User: The target is molybdenum cofactor cytidylyltransferase from an unclassified Sphingomonas.

Target sequence: MAAAGGIETIMVAAGRSRRMGAVNKLLLPVDGVPMVRHSAMLHLRIASPVSVVIGADDHAAADALAGLDIRLIANHDVDAGQQQSVRIGLAAADLNGRGLMIALADQPLLDAADLEALIAFFDAQGGTHICVPRHKGVRGNPVLFPTALIRPLRAEAGALSLRHFIDSHPEQMVWFEAGNDHFTRDIDTPEDVVRILGVAVSGD

Starting nanobody, numbered sequentially: QVQLVESGGGLVQAGGSLRLSCAASGFTLGNYYNAWYRQAPGKEREWVAAIWAGLDFTKYADSVKGRFTISRDNAKNTVYLQMNSLKPEDTAVYYCYVVGPDAYWGQGTQVTVSA

Model: All structures and binding effects here are computed estimates that only experiments could confirm.

User: What happens with Lys59→Arg in the binder's CDR2 and Tyr97→Glu in CDR3?

Model: This candidate ranks lower and cannot be placed reliably. Lys59 only grazes the target's Gly198 and Ser202, while Tyr97 hydrogen-bonds to the backbone of target Leu27. Losing that bond may matter, but the swaps cannot be judged separately.

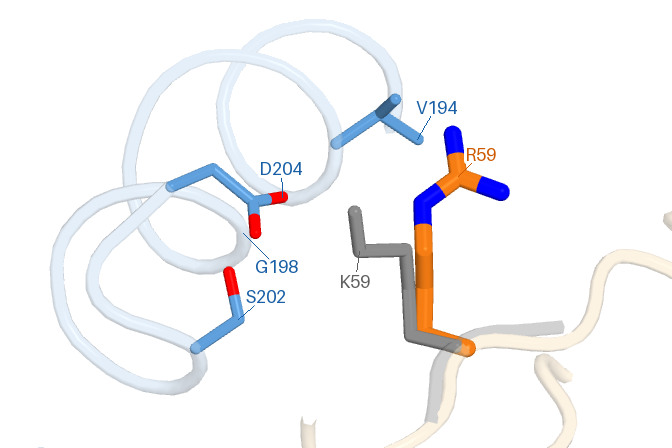
Lys59→Arg on the earlier pose, with the old side chain gray, the new one orange, and target Val194, Gly198, Ser202 and Asp204 blue. The close-ups each come from a single predicted structure, whose polar contacts are dashed; the description keeps to bonds found in a majority of the models.

User: And Leu55→Ala in CDR2?

Model: Predicted binding is weaker, with no dependable pose. Leu55 rests on the target's Pro190, and alanine is probably too short to cover that ring. The starting sequence remains the working design.

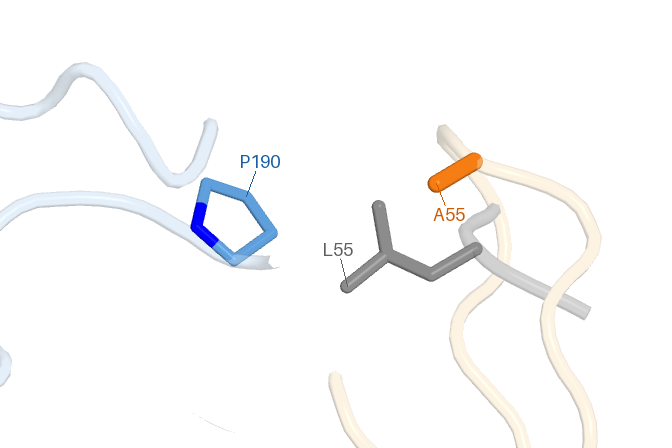
Leu55→Ala beside target Pro190.

User: What about Tyr33→Phe in CDR1 with Asp102→Ser in CDR3?

Model: The pair ranks higher, and both enter the working design. Phe33 keeps tyrosine's contacts with target Leu28 and Pro29 and adds Leu197, a nonpolar setting that plausibly suits a ring without a hydroxyl. Asp102 lay against target Ala60, whereas serine just brushes it and Leu27. Either swap could be responsible.

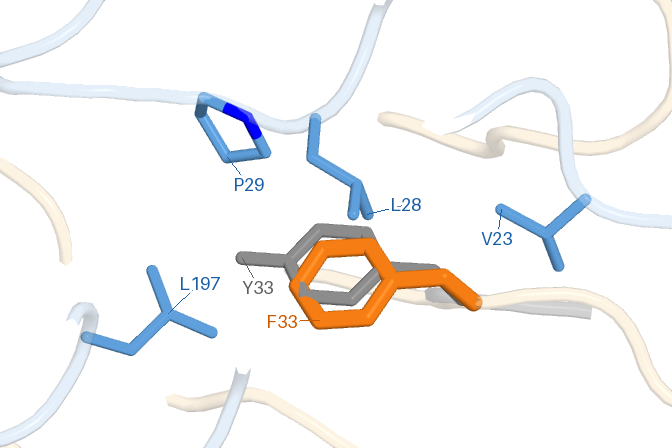
Tyr33→Phe with target Val23, Leu28, Pro29 and Leu197.

User: How does Tyr97→Arg fare alone?

Model: It ranks far lower, and its placement is uncertain. Besides bonding to the target's Leu27 backbone, Tyr97 leans on Pro29. A flexible, charged side chain seems a poor substitute for a ring that does both jobs.

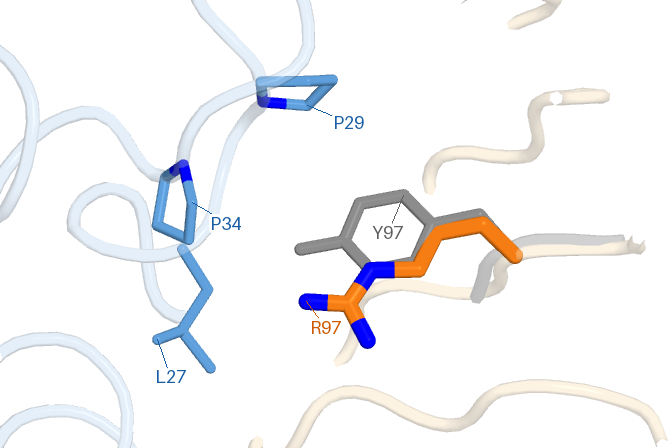
Tyr97→Arg with target Leu27, Pro29 and Pro34.

User: What does Gly100→Ile do in CDR3?

Model: Predicted binding is much weaker, and no convincing pose emerges. Gly100 makes a backbone-to-backbone hydrogen bond with target Asn24. That close approach may leave no room for a side chain, or require a bend that glycine adopts most easily.

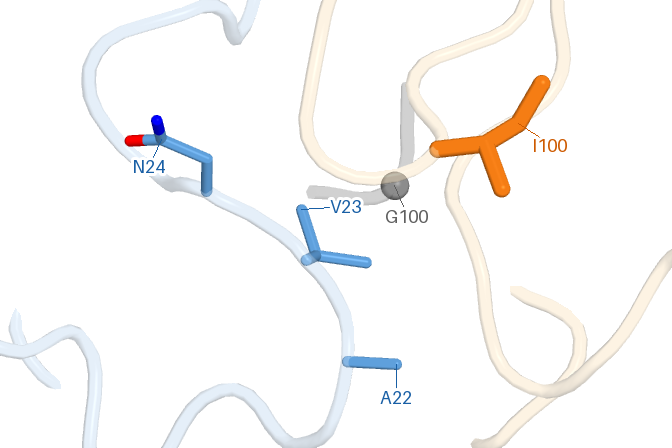
Gly100→Ile on the earlier pose, with target Ala22, Val23 and Asn24.

User: And Lys59→Pro?

Model: This candidate ranks higher, so Pro59 is carried forward. Lysine's faint touch on target Gly198 gives way to an equally light one on Val194. Those contacts explain little, though proline may help by restraining the binder's backbone.

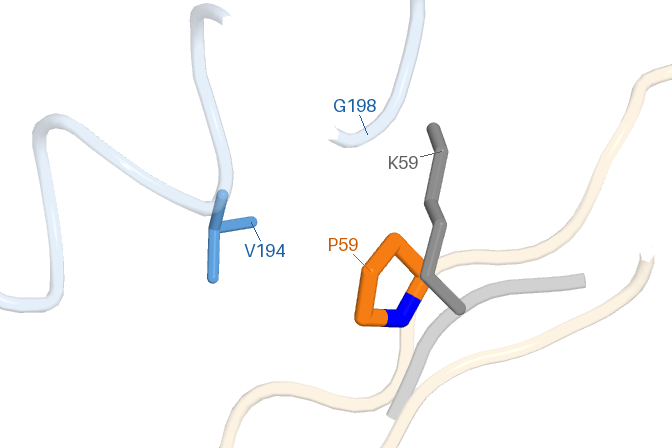
Lys59→Pro with target Val194 and Gly198.

User: What about Tyr32→Ile in CDR1?

Model: Predicted binding is weaker, so Tyr32 stays. Tyrosine lies against the target's Ala22, while isoleucine meets Val23 instead. A flat ring may cover this stretch of target loop better than a branched chain.

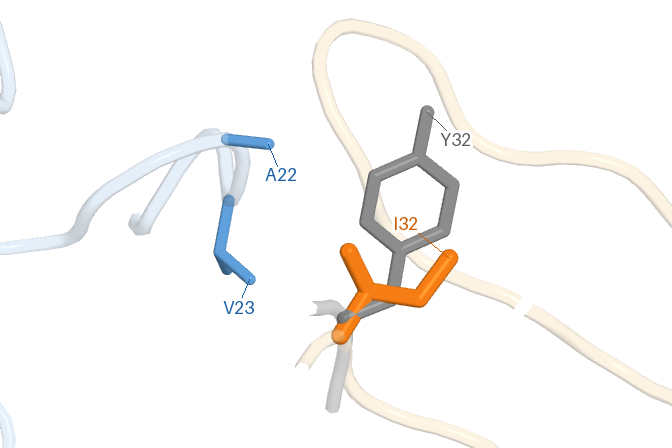
Tyr32→Ile with target Ala22 and Val23.

User: How does Leu55→Phe compare?

Model: Predicted binding is stronger, and Phe55 joins the working design. It retains leucine's contact with target Pro190 and also reaches Met20. Aromatic rings pair well with both proline and methionine, which may contribute.

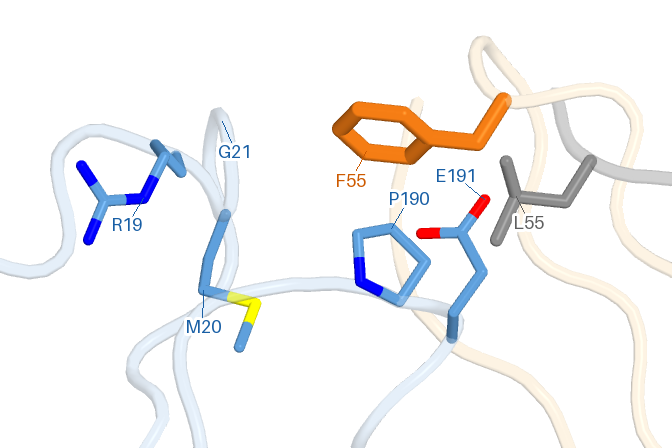
Leu55→Phe with target Arg19, Met20, Gly21, Pro190 and Glu191.

User: And Gly100→Val?

Model: It ranks far lower, with no trustworthy pose. Valine is smaller than isoleucine but also branches next to the backbone, so it probably disturbs the same close approach to target Asn24.

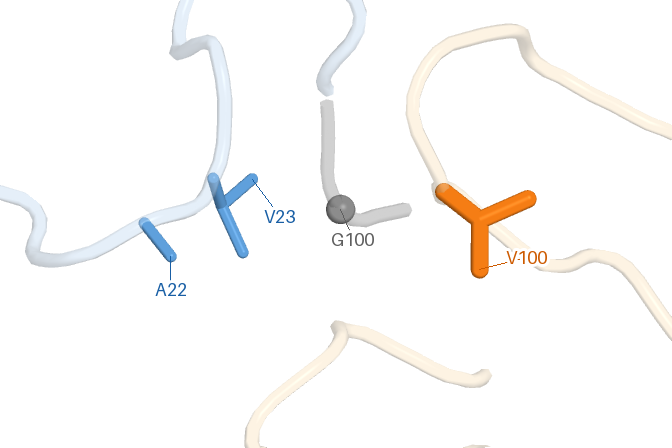
Gly100→Val with target Ala22 and Val23.

User: What happens with Phe55→Lys?

Model: The ranking is essentially unchanged, and Phe55 is retained. Lysine loses target Met20 but still lies against Pro190, presumably through its hydrocarbon stem. Neither an aromatic ring nor the Met20 contact therefore appears essential here.

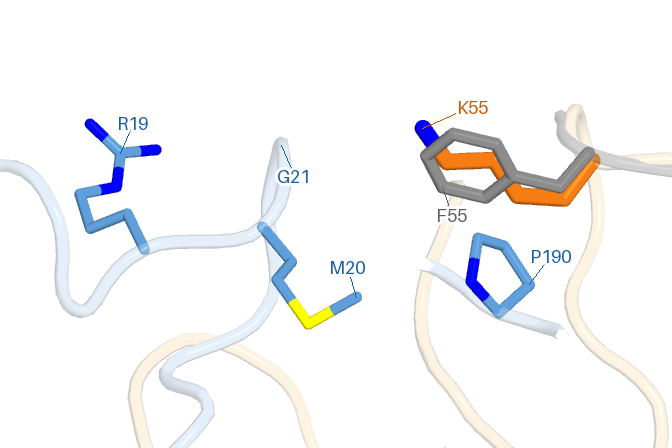
Phe55→Lys with target Arg19, Met20, Gly21 and Pro190.

User: What about Phe57→Tyr in CDR2?

Model: This candidate ranks lower. The ring keeps target Val194 but trades Pro190 for Glu191. Elsewhere, binder Phe33 gains target Val23, while Trp52 loses Leu28 and Phe55 loses Met20. Accommodating the hydroxyl may unsettle the neighboring packing.

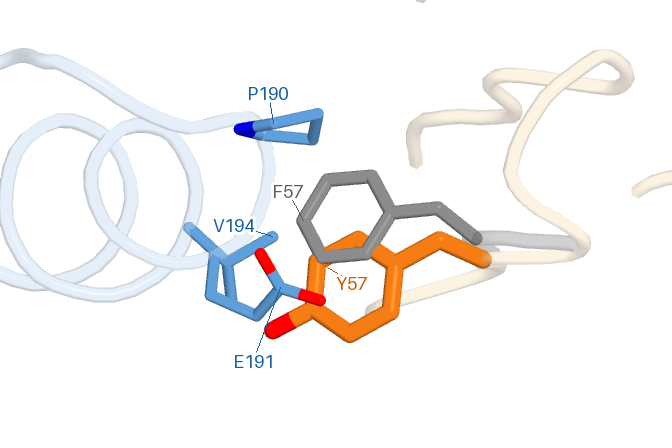
Phe57→Tyr with target Pro190, Glu191 and Val194.

User: And Phe55→Met together with Gly100→Phe?

Model: Predicted binding is much weaker. The pose shifts, and neither new residue holds a lasting contact. Binder Tyr32, Phe33 and Tyr37 lose target Ala22, Val193 and Pro29, respectively. Instead, framework Tyr37 and Glu44 meet target Val201 and Ala200, and Arg45 forms a backbone hydrogen bond with Val201. Earlier results make the loss of Gly100 a suspect, but this pair does not isolate it.

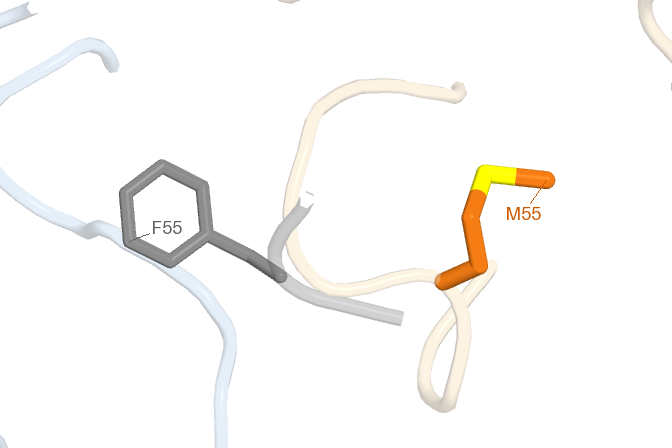
Phe55→Met with the old binder laid onto the new pose and no target residues drawn.

User: What if Phe33→Tyr restores the original residue?

Model: It ranks far lower. Phe33 now touches target Leu28, Pro29 and Val193, and tyrosine keeps only Leu28. Binder Tyr37 also loses target Gly32, and Trp52 loses Leu28. This single swap suggests that a hydroxyl fits badly in the nonpolar patch, though it leaves Ser102's contribution unknown.

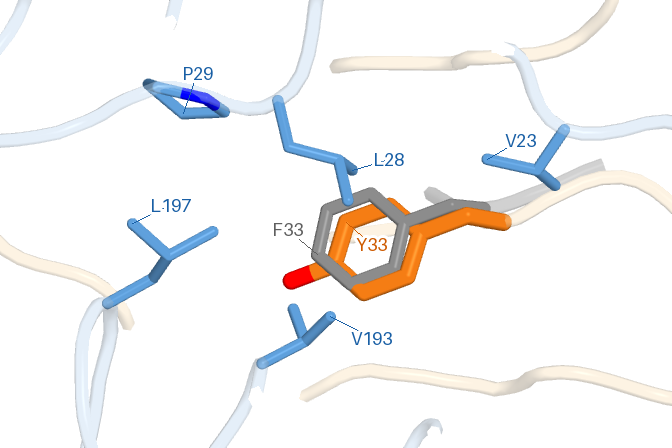
Phe33→Tyr with target Val23, Leu28, Pro29, Val193 and Leu197.

User: How about Phe55→Ile?

Model: Predicted binding is weaker. Isoleucine holds target Pro190 without Met20, and binder Phe33 and Pro59 slip off Val193 and Val194, respectively. Since lysine also lacks Met20 at no apparent cost, these wider changes may matter more.

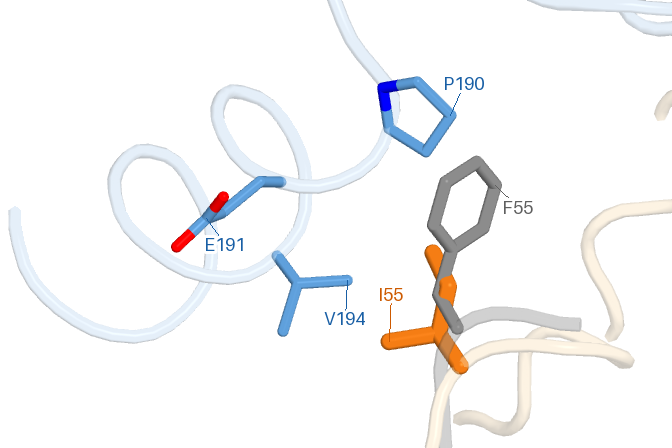
Phe55→Ile with the old binder laid onto the new pose, near target Pro190, Glu191 and Val194.

User: And Pro59→Ile?

Model: That candidate ranks far lower. Proline by now sits against target Val194, whereas isoleucine merely skims Leu197. Being nonpolar is apparently not enough, and proline's compact shape or backbone restraint may be what counts.

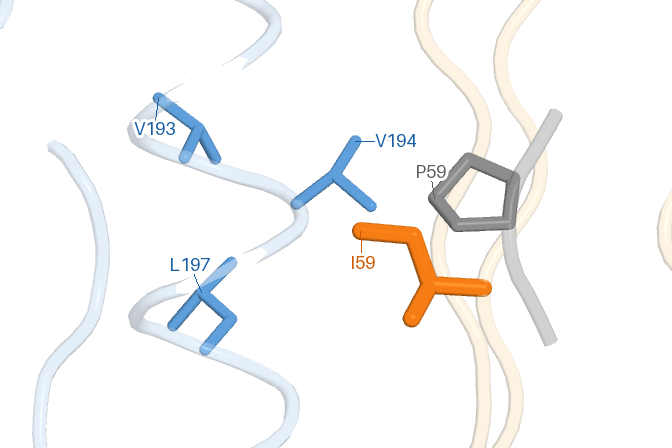
Pro59→Ile with target Val193, Val194 and Leu197.

User: What does Phe55→Met do alone?

Model: It ranks lower. Methionine keeps target Pro190 but not Met20, while binder Phe33 loses Val193 and Phe57 loses Pro190. As with isoleucine, the surrounding packing seems to loosen, although the contacts do not reveal why lysine is better tolerated.

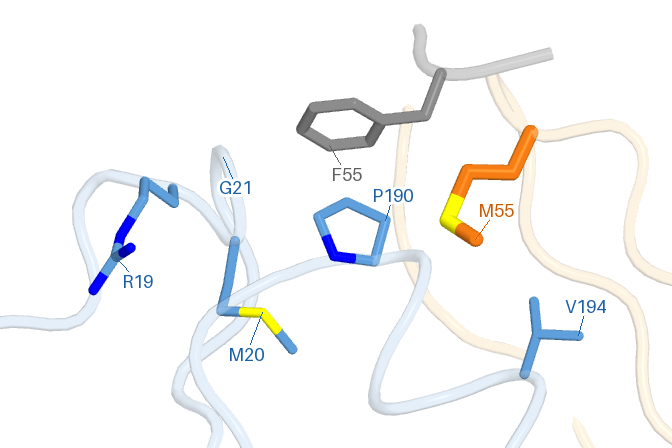
Phe55→Met with target Arg19, Met20, Gly21, Pro190 and Val194.

User: What about Trp52→Met in CDR2?

Model: Predicted binding is weaker, so Trp52 stays. Tryptophan spans the target's Met20, Val23, Leu28 and Pro190, while methionine reaches only Met20 and Val23. The broad ring system probably bridges the target's loops and helix as a slender chain cannot.

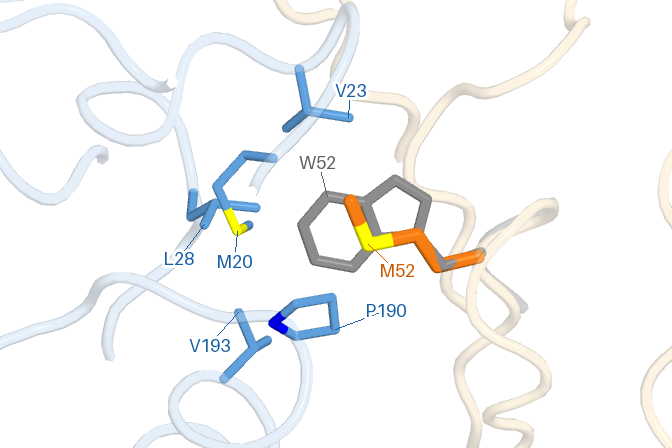
Trp52→Met with target Met20, Val23, Leu28, Pro190 and Val193.

User: And Phe57→Met?

Model: This candidate ranks higher and becomes the working design. Methionine preserves the contacts with target Pro190 and Val194 and adds Glu191, although binder Phe33 loses Val193. Tyrosine also reached Glu191 but gave up Pro190, so the advantage may lie in a flexible chain following the helix without sacrificing that contact.

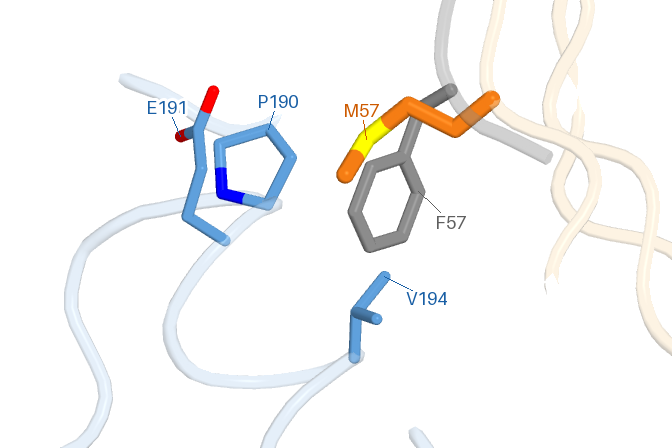
Phe57→Met with target Pro190, Glu191 and Val194.

User: Which design comes out best overall?

Model: The one carrying Tyr33→Phe, Leu55→Phe, Phe57→Met, Lys59→Pro and Asp102→Ser. Its predicted binding is much stronger than the starting nanobody's, and its interface is modelled with confidence.

Final sequence: QVQLVESGGGLVQAGGSLRLSCAASGFTLGNYFNAWYRQAPGKEREWVAAIWAGFDMTPYADSVKGRFTISRDNAKNTVYLQMNSLKPEDTAVYYCYVVGPSAYWGQGTQVTVSA

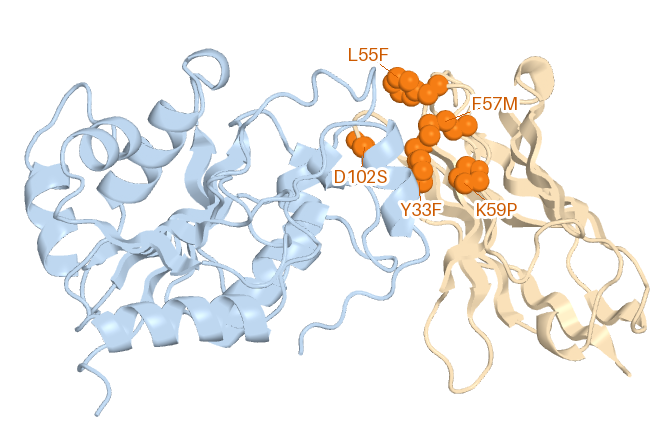
The final complex, with the target pale blue, the binder pale orange and side chains that differ from the start as orange spheres.

User: What does this target want from a binder?

Model: The predictions favor nonpolar coverage of the target surface from Met20 to Pro29 and of the helix from Pro190 to Leu197. The binder's large Trp52 bridges these regions, as does Phe33 with its hydroxyl-free ring. Along the helix, they favor flexible Met57, compact Pro59 and phenylalanine at 55, where lysine does about as well.

They also favor keeping binder Tyr32 against target Ala22, Tyr97 bonded to the Leu27 backbone, and Gly100 paired with Asn24. Binder Tyr37, Trp47, Val99, Ala103 and Trp105 add packing but are untested.

The swaps predicted to cost most are a bulky side chain at binder position 100, arginine at 97, tyrosine at 33 and isoleucine at 59. The predictions also argue against tyrosine at 57, methionine at 52, isoleucine at 32, and alanine, isoleucine or methionine at 55, so shape appears to matter as much as hydrophobicity.